# A nanobody against a Suillineae G domain-containing protein

A glutamate on a helix, flanked by a leucine and a valine, marks the site that this nanobody (VHH) is modelled to cover. The target is a G domain-containing protein from Suillineae, and the sequence shown may be just one domain of it. All structures and binding outcomes here are computed, and none is measured.

Target sequence: MSTRNIVLFGQTGAGKSSVINLMAGEEIAVTSSGAYTCTMHWKEHSIAFGGYNYNVFDTIGLEEPQLGINEYLEAIVNARNLIMKLNNEGGVDLLLFCVRAGRITATVQSNYRLFHEFLCEKKVPIVLVLTGLEREQNMEDWWGKNNGAFHKYKISVVDHACITSANNLEGRSQQFYKESRQLVRNLVREHIHDRSEGAWKGDEGWFRRFMRKLRELLLGNHTLKKKDINTILTKRCGMPQDAAISLAAQIRQELSQKLSV

Starting nanobody: EVQLQASGGGLVQAGGSLRLSCAASRSISSFLSMGWYRQAPGKQRELVASIFISGNTNYPDSVKGRFAISRDNAENTVYLQMNSLKPEDTAVYYCNTIPTIEEEFWGQGTQVTVSS

Backbone model:
């Protein structure tokens, strides 16, 4: 039976480990609670349900809002290396974007752009898993009230699930947890197995295309304004705004130093 | 515009060791990332080690504990120490650098063959 590859991403606190445990039906992923270095890691989990096998790649550090430019650039290089690894293992079948229900922030948009638009060039279906909804009367109601924010931030997904990942609750929340397992499993099954296309394998060209645009900005497109550089970094590259401001300043300082020769 | 020259490959028995070298044509002290990749016949190129300007390193599970990447900024060289070699480590090994986000360069390969 062929194995499908899922990339799971989202900020710390979005419930990624708990979503893995939901899909598995058992505790196979540990919840991380502390700050950690911005070193790219992923953990691979083999999960089976519905007669199929899945490899879930839980990303760590790729999606965190990094304040330092070097940590952000390191995370981008590490994400490229994950795509190269997956190309050898059958490609990427599905992006699973974990977001804790609440106000949609620039960080959510940046993570969406990093994984969907930058890494996978919009070519891998992306589904949204909204967590932390155990206190709602009906978990799905959150989507009905709040999906407009995703459209405002130009976050386009092929489907969603509204769930709780909390498994230590009483009463109604325990029922929501059981329902959530089925919702996530159905979300994955419906969007991995109903495709006419095979898994996507990234090519070396996506990273070169991004690097070429940055090189053109660095080497002397003197007609670009500061807002254009920030827009490119935030909207095209998925960079958080604080990192984009720092990188733009660093690029201009480096260009000024090179031109003084 | 970074030239990379990989060397140190060869034939070695299983359990043996090799050290690969990758000499860069200019200073590597500010390079964001240097790495080693390998490609076995019929397979795609895969990462075996990376090292960042921060000193952070990454290894896939298949080589973790057996391979070690290091850099020597004075010699503009990155090394891959390969210990406890197995026949499945047989491949052409390539070094790579990403000096900044806008550039990526690859060296020529060096053949590593591990006999049983």
């Amino acid at each position: 039976m062929s194995t499908r590859n899922i990339v799971l991403f989202g900020q710390t606190g979005a419930g990624k480990s708990s979503v893995i445990n939901l899909m598995a039906g058992e505790e196979i992923a540990v919840t991380s609670s502390g700050a950690y270095t911005c070193t790219m890691h992923w953990k691979e989990h083999s999960i089976a349900f519905g007669g199929y096998n899945y490899n879930v790649f839980d990303t760590i550090g790729l999606e965190e809002p990094q304040l330092g430019i070097n940590e952000y650039l390191e995370a981008i290089v590490n994400a490229r290396n994950l795509i190269m690894k997956l190309n050898n293992e059958g490609g990427v079948d599905l992006l699973l974007f974990c977001v804790r229900a609440g106000r949609i922030t620039a960080t959510v948009q940046s993570n969406y752009r990093l994984f969907h638009e930058f890494l996978c060039e919009k070519k891998v279906p992306i589904v949204l898993v909204l967590t932390g909804l155990e206190r709602e009367q009906n978990m799905e109601d959150w989507w009905g009230k709040n999906n407009g924010a995703f459209h405002k931030y130009k976050i386009s997904v092929v489907d969603h699930a509204c769930i709780t990942s909390a498994n230590n609750l009483e009463g109604r929340s325990q029922q929501f947890y059981k329902e959530s397992r089925q919702l996530v499993r159905n979300l994955v099954r419906e969007h991995i197995h109903d495709r006419s296309e095979g898994a996507w394998k990234g090519d070396e060209g996506w990273f070169r295309r991004f690097m070429r645009k940055l090189r053109e900005l660095l080497l002397g497109n003197h007609t670009l304004k500061k807002k254009d550089i920030n827009t490119i970094l935030t909207k095209r590259c998925g960079m958080p705004q604080d990192a984009a401001i720092s990188l733009a300043a660093q690029i201009r300082q480096e260009l000024s130093q090179k031109l003084s020769v | 515009e970074v030239q990379l020259q990989a060397s140190g490959g060869g034939l070695v028995q299983a359990g043996g060791s090799l050290r690969l070298s990758c000499a860069a044509s200019r200073s590597i002290s500010s390079f964001l990332s240097m790495g080693w990749y390998r490609q076995a016949p019929g397979k795609q190129r895969e990462l075996v080690a990376s090292i960042f300007i921060s000193g952070n390193t990454n290894y896939p599970d298949s080589v973790k504990g057996r391979f070690a990447i290091s850099r020597d900024n004075a010699e503009n060289t990155v090394y891959l120490q390969m210990n406890s070699l197995k026949p499945e480590d047989t491949a052409v090994y390539y070094c790579n650098t990403i000096p900044t986000i806008e550039e990526e360069f690859w060296g020529q390969g060096t053949q590593v063959t591990v006999s049983s």

Numbering runs sequentially along each chain and follows no antibody scheme. The glutamate is the target's E74, and its neighbours are L73 and V77. The binder meets this helix with all three CDR loops and with framework residues, including Y37, which hydrogen-bonds to the target's R80 and N81.

Each round mutates the working design, meaning the best so far, and is compared with it. Mutated residues are always the binder's, and the residues they contact are the target's.

## 1. F52→W and E104→D

F52 in CDR2 lies against the target's E74, V77 and N78, while E104 in CDR3 forms a salt bridge with R80. Predicted affinity after F52→W and E104→D is greatly reduced.

The variant has no reliable bound pose. Tryptophan may crowd the helix, or the shorter aspartate may fall short of R80. The starting nanobody remains the working design.

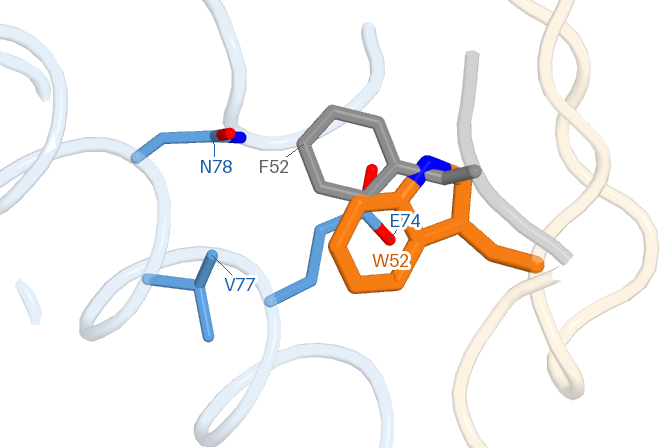
F52→W beside target E74, V77 and N78, with the old side chain gray, the new one orange and target residues blue. Throughout, dashed lines are the polar contacts of just the one model drawn; the description keeps to bonds found in a majority of the models.

## 2. I53→S, N56→R and E102→P

In CDR2, I53 makes no lasting contact, and N56 rests on and hydrogen-bonds to E74. E102 in CDR3 lies against M211 and R215. On the matter of these mutations, predicted binding improves.

R56 forms a salt bridge with E74 and reaches M40. P102 keeps the M211 contact, S53 stays clear of the target, and the binder's I98 loses touch with R80. The new charge pair plausibly helps, as may a rigid, nonpolar proline beside methionine, but their shares cannot be separated. All three mutations enter the working design.

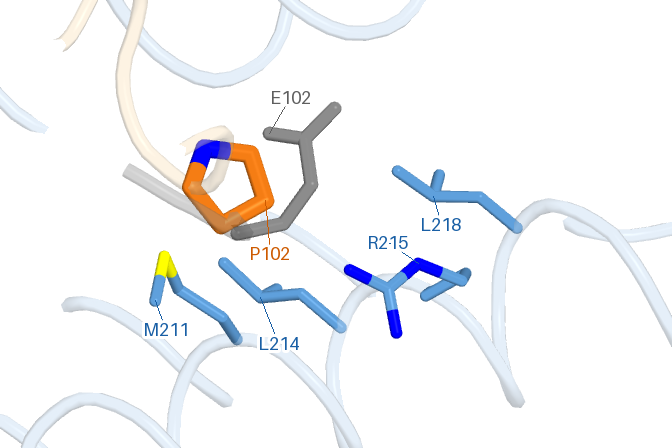
E102→P with target M211, L214, R215 and L218.

## 3. I98→V and I101→M

Both isoleucines are in CDR3, I98 against V77 and I101 against L73 and I76. It seems from the prediction that this pair is highly unfavorable to binding.

No dependable complex emerges. Valine is smaller and methionine more flexible, so either could loosen the hydrophobic fit. Neither is kept.

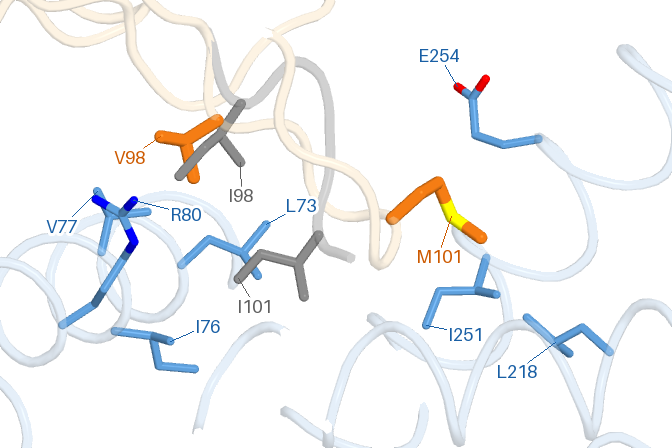
I101→M and I98→V laid onto the earlier pose, with target L73, I76, V77 and R80 among the residues drawn.

## 4. S33→T and I101→V

S33 in CDR1 only grazes V77, while I101 covers L73 and I76. In this binder, S33→T with I101→V sharply reduces predicted binding.

The binder's placement becomes uncertain. Threonine adds a methyl group where room may be scarce, and valine removes one from a hydrophobic contact. Both are dropped.

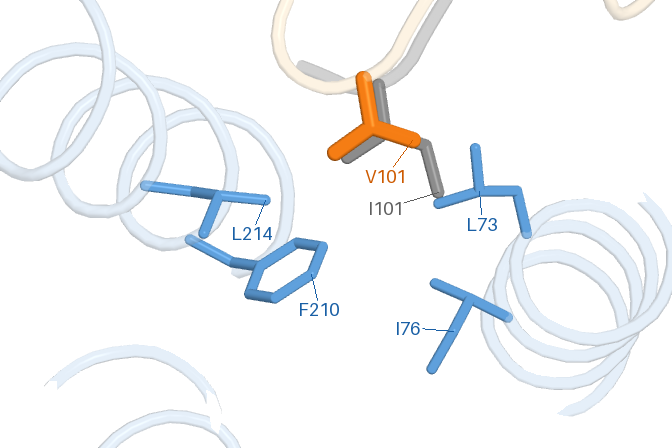
I101→V with target L73, I76, F210 and L214.

## 5. L32→H and I101→L

L32 in CDR1 sits on L73 and V77, sharing L73 with the binder's I101. Computed affinity after L32→H and I101→L is much lower.

The model finds no convincing pose. Histidine brings a polar ring to a nonpolar patch, and leucine branches differently from isoleucine, so either may fit poorly. The working design stands.

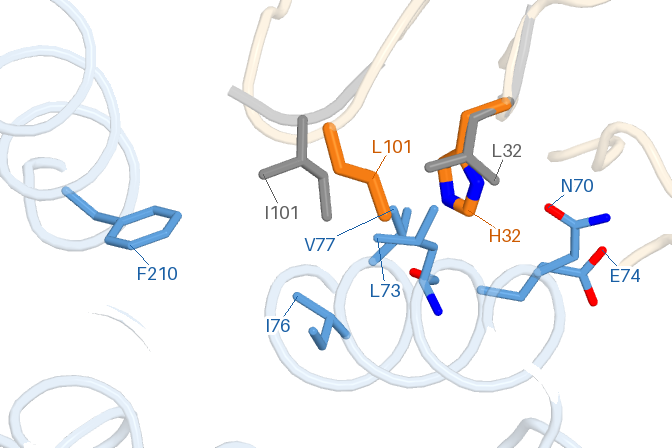
L32→H and I101→L laid onto the earlier pose, with target N70, L73, E74, I76, V77 and F210.

## 6. S54→G, T100→S and I101→V

S54 in CDR2 hydrogen-bonds to E74. In CDR3, T100 brushes Q250 and E254, and I101 contacts L73 and I76. With these mutations, modelled binding suffers badly.

There is no trustworthy complex to inspect. Each change trims a side chain, and glycine gives up the hydroxyl that suits E74, so lost contact is a likely cause. None is retained.

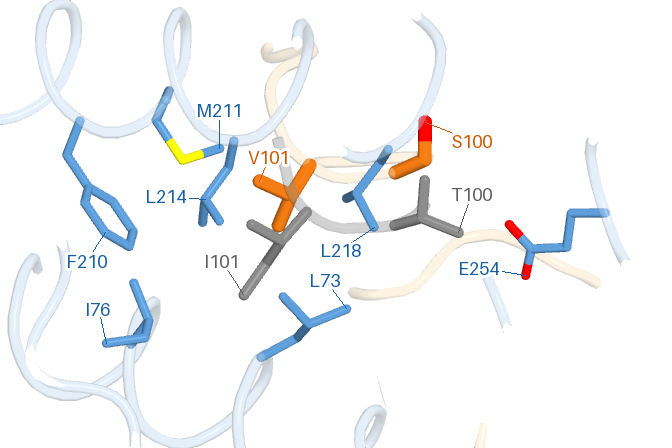
I101→V and T100→S with nearby target residues, including L73, I76 and E254.

## 7. F52→G, T100→L and P102→L

F52 covers E74, V77 and N78, T100 lightly meets Q250 and E254, and P102 rests on M211. This combination appears strongly unfavorable to predicted binding.

The variant does not settle on the target. Glycine removes the whole aromatic side chain, a plausible cause, though the new leucines could also reshape CDR3. The working design is unchanged.

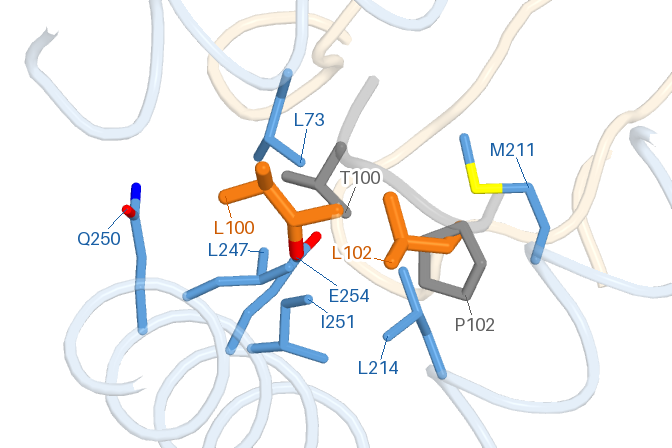
T100→L and P102→L with nearby target residues, including M211, Q250 and E254.

## 8. F52→L and I101→M

F52 lies over E74, V77 and N78, and I101 over L73 and I76. In this binder, F52→L with I101→M greatly reduces expected binding.

No pose is credible. Both replacements remain hydrophobic, which suggests that shape matters at one or both positions. The pair is discarded.

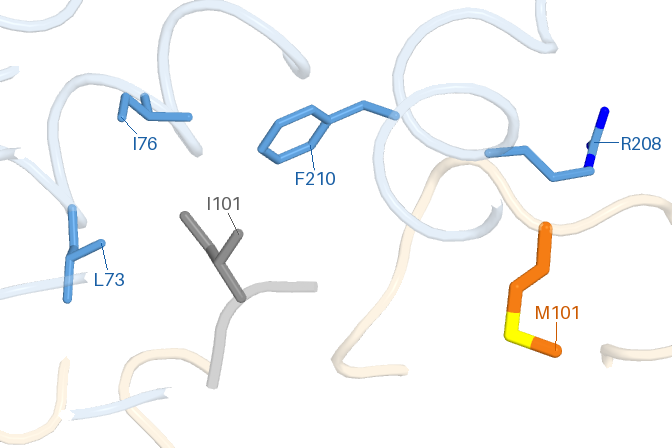
I101→M laid onto the earlier pose, with target L73, I76, R208 and F210.

## 9. F52→A, N58→I and I101→L

N58 in CDR2 leans on H41 and hydrogen-bonds to N78. F52 also touches N78, along with E74 and V77, while I101 meets L73 and I76. Predicted affinity after these mutations falls steeply.

The complex is too uncertain to read. Alanine probably leaves a gap, and an isoleucine side chain cannot hydrogen-bond to N78. Nothing carries forward.

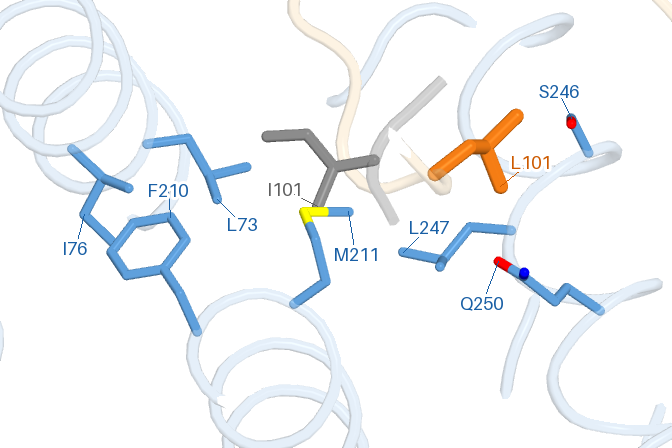
I101→L with nearby target residues, including L73, I76 and F210.

## 10. F52→Y, P102→A and E103→P

F52 contacts E74, V77 and N78. In CDR3, P102 sits on M211, which E103 only skims. With these mutations, computed binding suffers.

The binder docks in a shifted pose. Y52 keeps E74 and V77 and hydrogen-bonds to N78, the A102 backbone hydrogen-bonds to E254, and P103 meets R208. The binder's R26, S30 and S33 gain contacts with Q257, Q253 and V77, respectively.

However, the binder's Y37 loses its N81 hydrogen bond and M84 contact, and N58 loses its hydrogen bond to N78. Moving the proline may redirect CDR3, and the new contacts apparently fail to repay these losses. The variant is set aside.

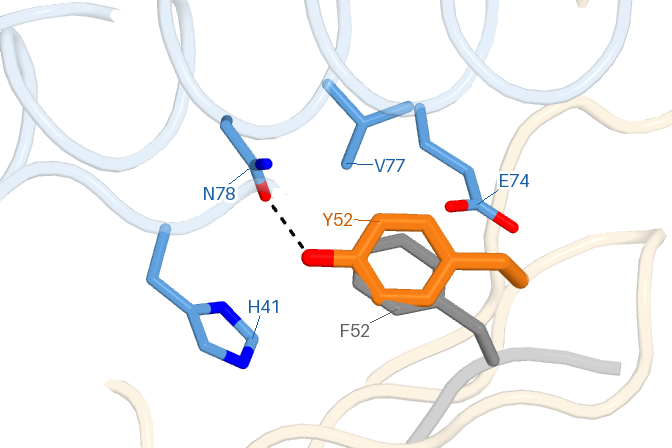
F52→Y with target H41, E74, V77 and N78.

## 11. N96→K and E103→G

These CDR3 residues make only glancing contact, N96 with R80 and E103 with M211. It seems that the pair is very unfavorable to modelled binding.

No reliable pose forms, and such faint contacts do not explain why. Lysine might repel R80, or glycine might loosen the loop. Neither is adopted.

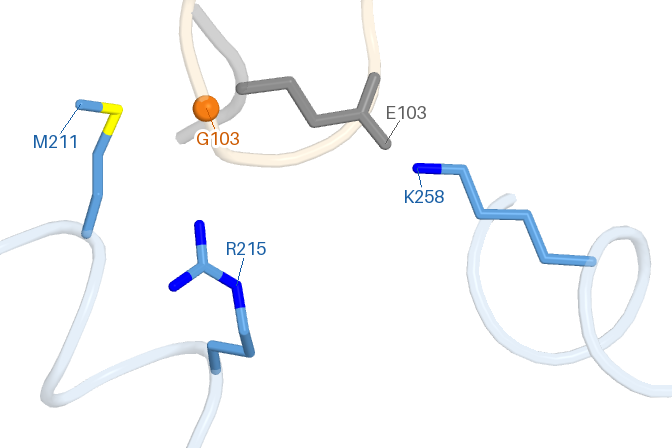
E103→G laid onto the earlier pose, with target M211, R215 and K258.

## 12. L32→I, F52→L and N96→L

L32 rests on L73 and V77, F52 spans E74, V77 and N78, and N96 just reaches R80. In this binder, the three mutations cut predicted binding severely.

The model cannot place the variant with confidence. L32 and F52 share V77, so reshaping both may spoil the fit around it. The working design stays as it is.

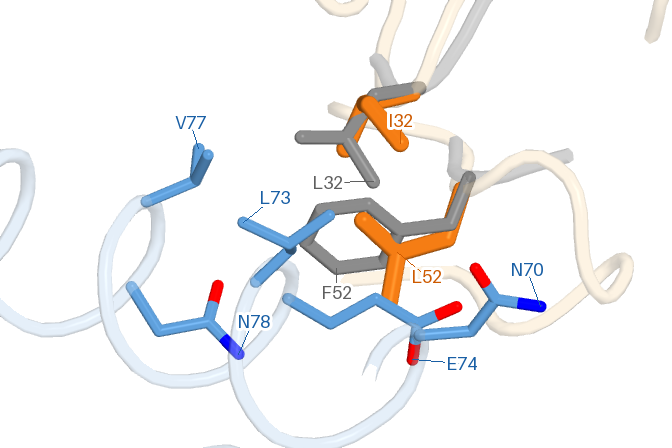
L32→I and F52→L laid onto the earlier pose, with target N70, L73, E74, V77 and N78.

## 13. S33→D and N58→H

S33 is at the edge of V77, while N58 touches H41 and hydrogen-bonds to N78. Expected affinity after S33→D and N58→H is far lower.

The docking is unresolved. Aspartate puts a charge beside nonpolar V77, and histidine may not reproduce asparagine's hydrogen-bond geometry. Both are left behind.

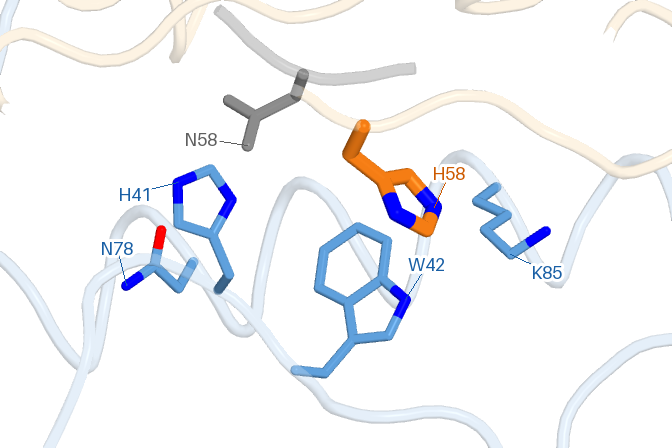
N58→H with target H41, W42, N78 and K85.

## 14. L32→P, S33→Y and R56→I

L32 covers L73 and V77, S33 grazes V77, and R56 touches M40 and pairs with E74. On the matter of these mutations, predicted binding suffers heavily.

No convincing complex results. Isoleucine cannot form the salt bridge, proline may distort CDR1, and tyrosine may be too bulky. None is kept.

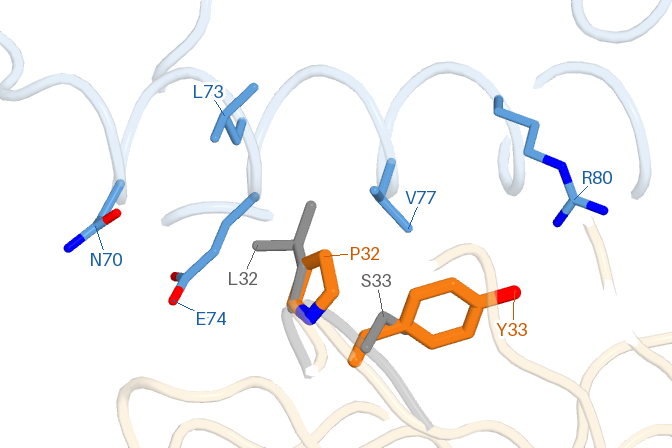
L32→P and S33→Y laid onto the earlier pose, with target N70, L73, E74, V77 and R80.

## 15. L32→K and F52→L

L32 meets L73 and V77, and F52 meets E74, V77 and N78. In the prediction, this pair seems highly unfavorable to binding.

The bound position is again uncertain. Lysine brings charge to a hydrophobic patch, and leucine lacks phenylalanine's flat face, so either could be responsible. The working design holds.

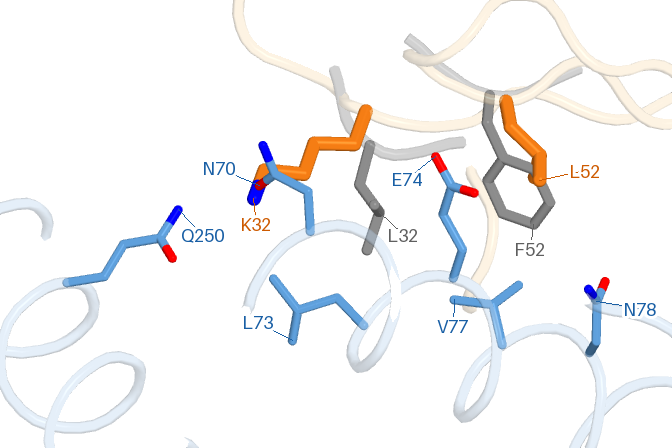
L32→K and F52→L laid onto the earlier pose, with target N70, L73, E74, V77, N78 and Q250.

## 16. F52→Y and P102→R

F52 lies along E74, V77 and N78, and P102 against M211. In this binder, F52→Y with P102→R markedly reduces computed binding.

No dependable pose is found. Y52 still allows docking in round 10, which casts suspicion on R102, perhaps through repulsion from the target's R215. The companion mutations differ, so this is only an inference. Neither change is retained.

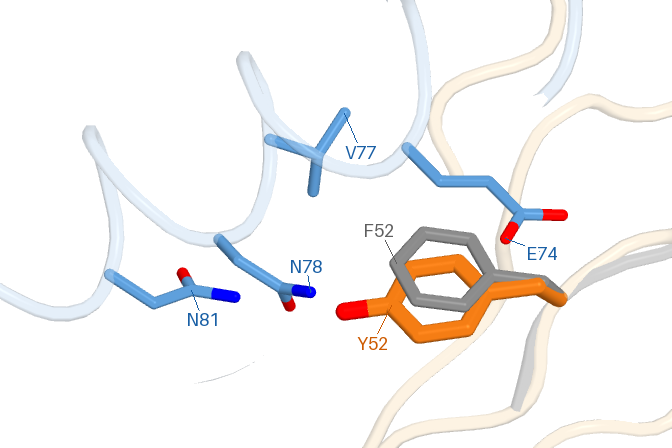
F52→Y laid onto the earlier pose, with target E74, V77, N78 and N81.

## 17. T57→I and P99→L

Neither T57 in CDR2 nor P99 in CDR3 makes lasting contact with the target. Predicted affinity after T57→I and P99→L is improved.

The new side chains also stay off the target, but contacts change elsewhere. In the binder's framework, Y37 now nestles against N81, K43 meets N88, and the backbone hydrogen bond to N88 passes from R45 to Q44. L32 loses V77, and I101 loses L73.

The contacts do not clearly explain the gain. An indirect effect on loop shape is plausible, especially with a proline removed. Both mutations join the working design.

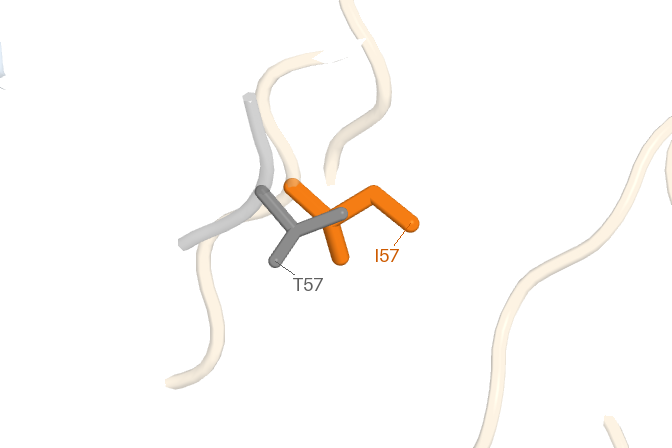
T57→I, with no target residue close enough to be drawn.

## The resulting design

The best design overall comes from round 17 and carries I53→S, N56→R, T57→I, P99→L and E102→P. It is predicted to bind far better than the starting nanobody, with moderate confidence in the interface.

Final nanobody: EVQLQASGGGLVQAGGSLRLSCAASRSISSFLSMGWYRQAPGKQRELVASIFSSGRINYPDSVKGRFAISRDNAENTVYLQMNSLKPEDTAVYYCNTILTIPEEFWGQGTQVTVSS

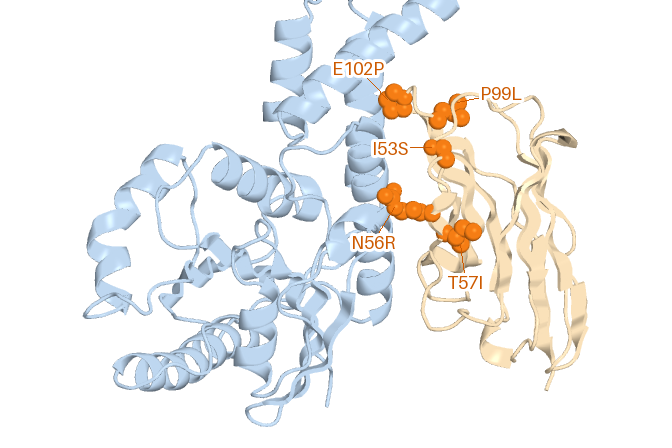
The whole final complex, with the target pale blue, the binder pale orange and side chains that differ from the start as orange spheres.

## What the target wants from a binder

Mutations are tested only in combination, so preferences at single positions are inferred.

Around the target's E74, the predictions favor a CDR2 with a hydroxyl at S54, a long positive side chain at R56 and a phenyl ring at F52, which also covers V77. The N58 amide suits N78. Further along the helix, the binder's Y37 hydrogen-bonds to R80 and N81, acidic E104 pairs with R80, and K43 and Q44 meet N88.

The target's nonpolar residues favor aliphatic partners: binder L32 on L73, I98 on V77 and F207, and P102 on M211 and L214. Isoleucine is also favored at binder position 101, although it ends up against E254 and its role is less clear.

The predictions discourage replacing the binder's L32, F52 or I101, since every variant that does so fares worse, even with similar side chains. They also caution against charge beside the target's V77 and positive groups near R80 or R215. Binder positions outside the interface, such as 53, 57 and 99, appear to offer more room for change.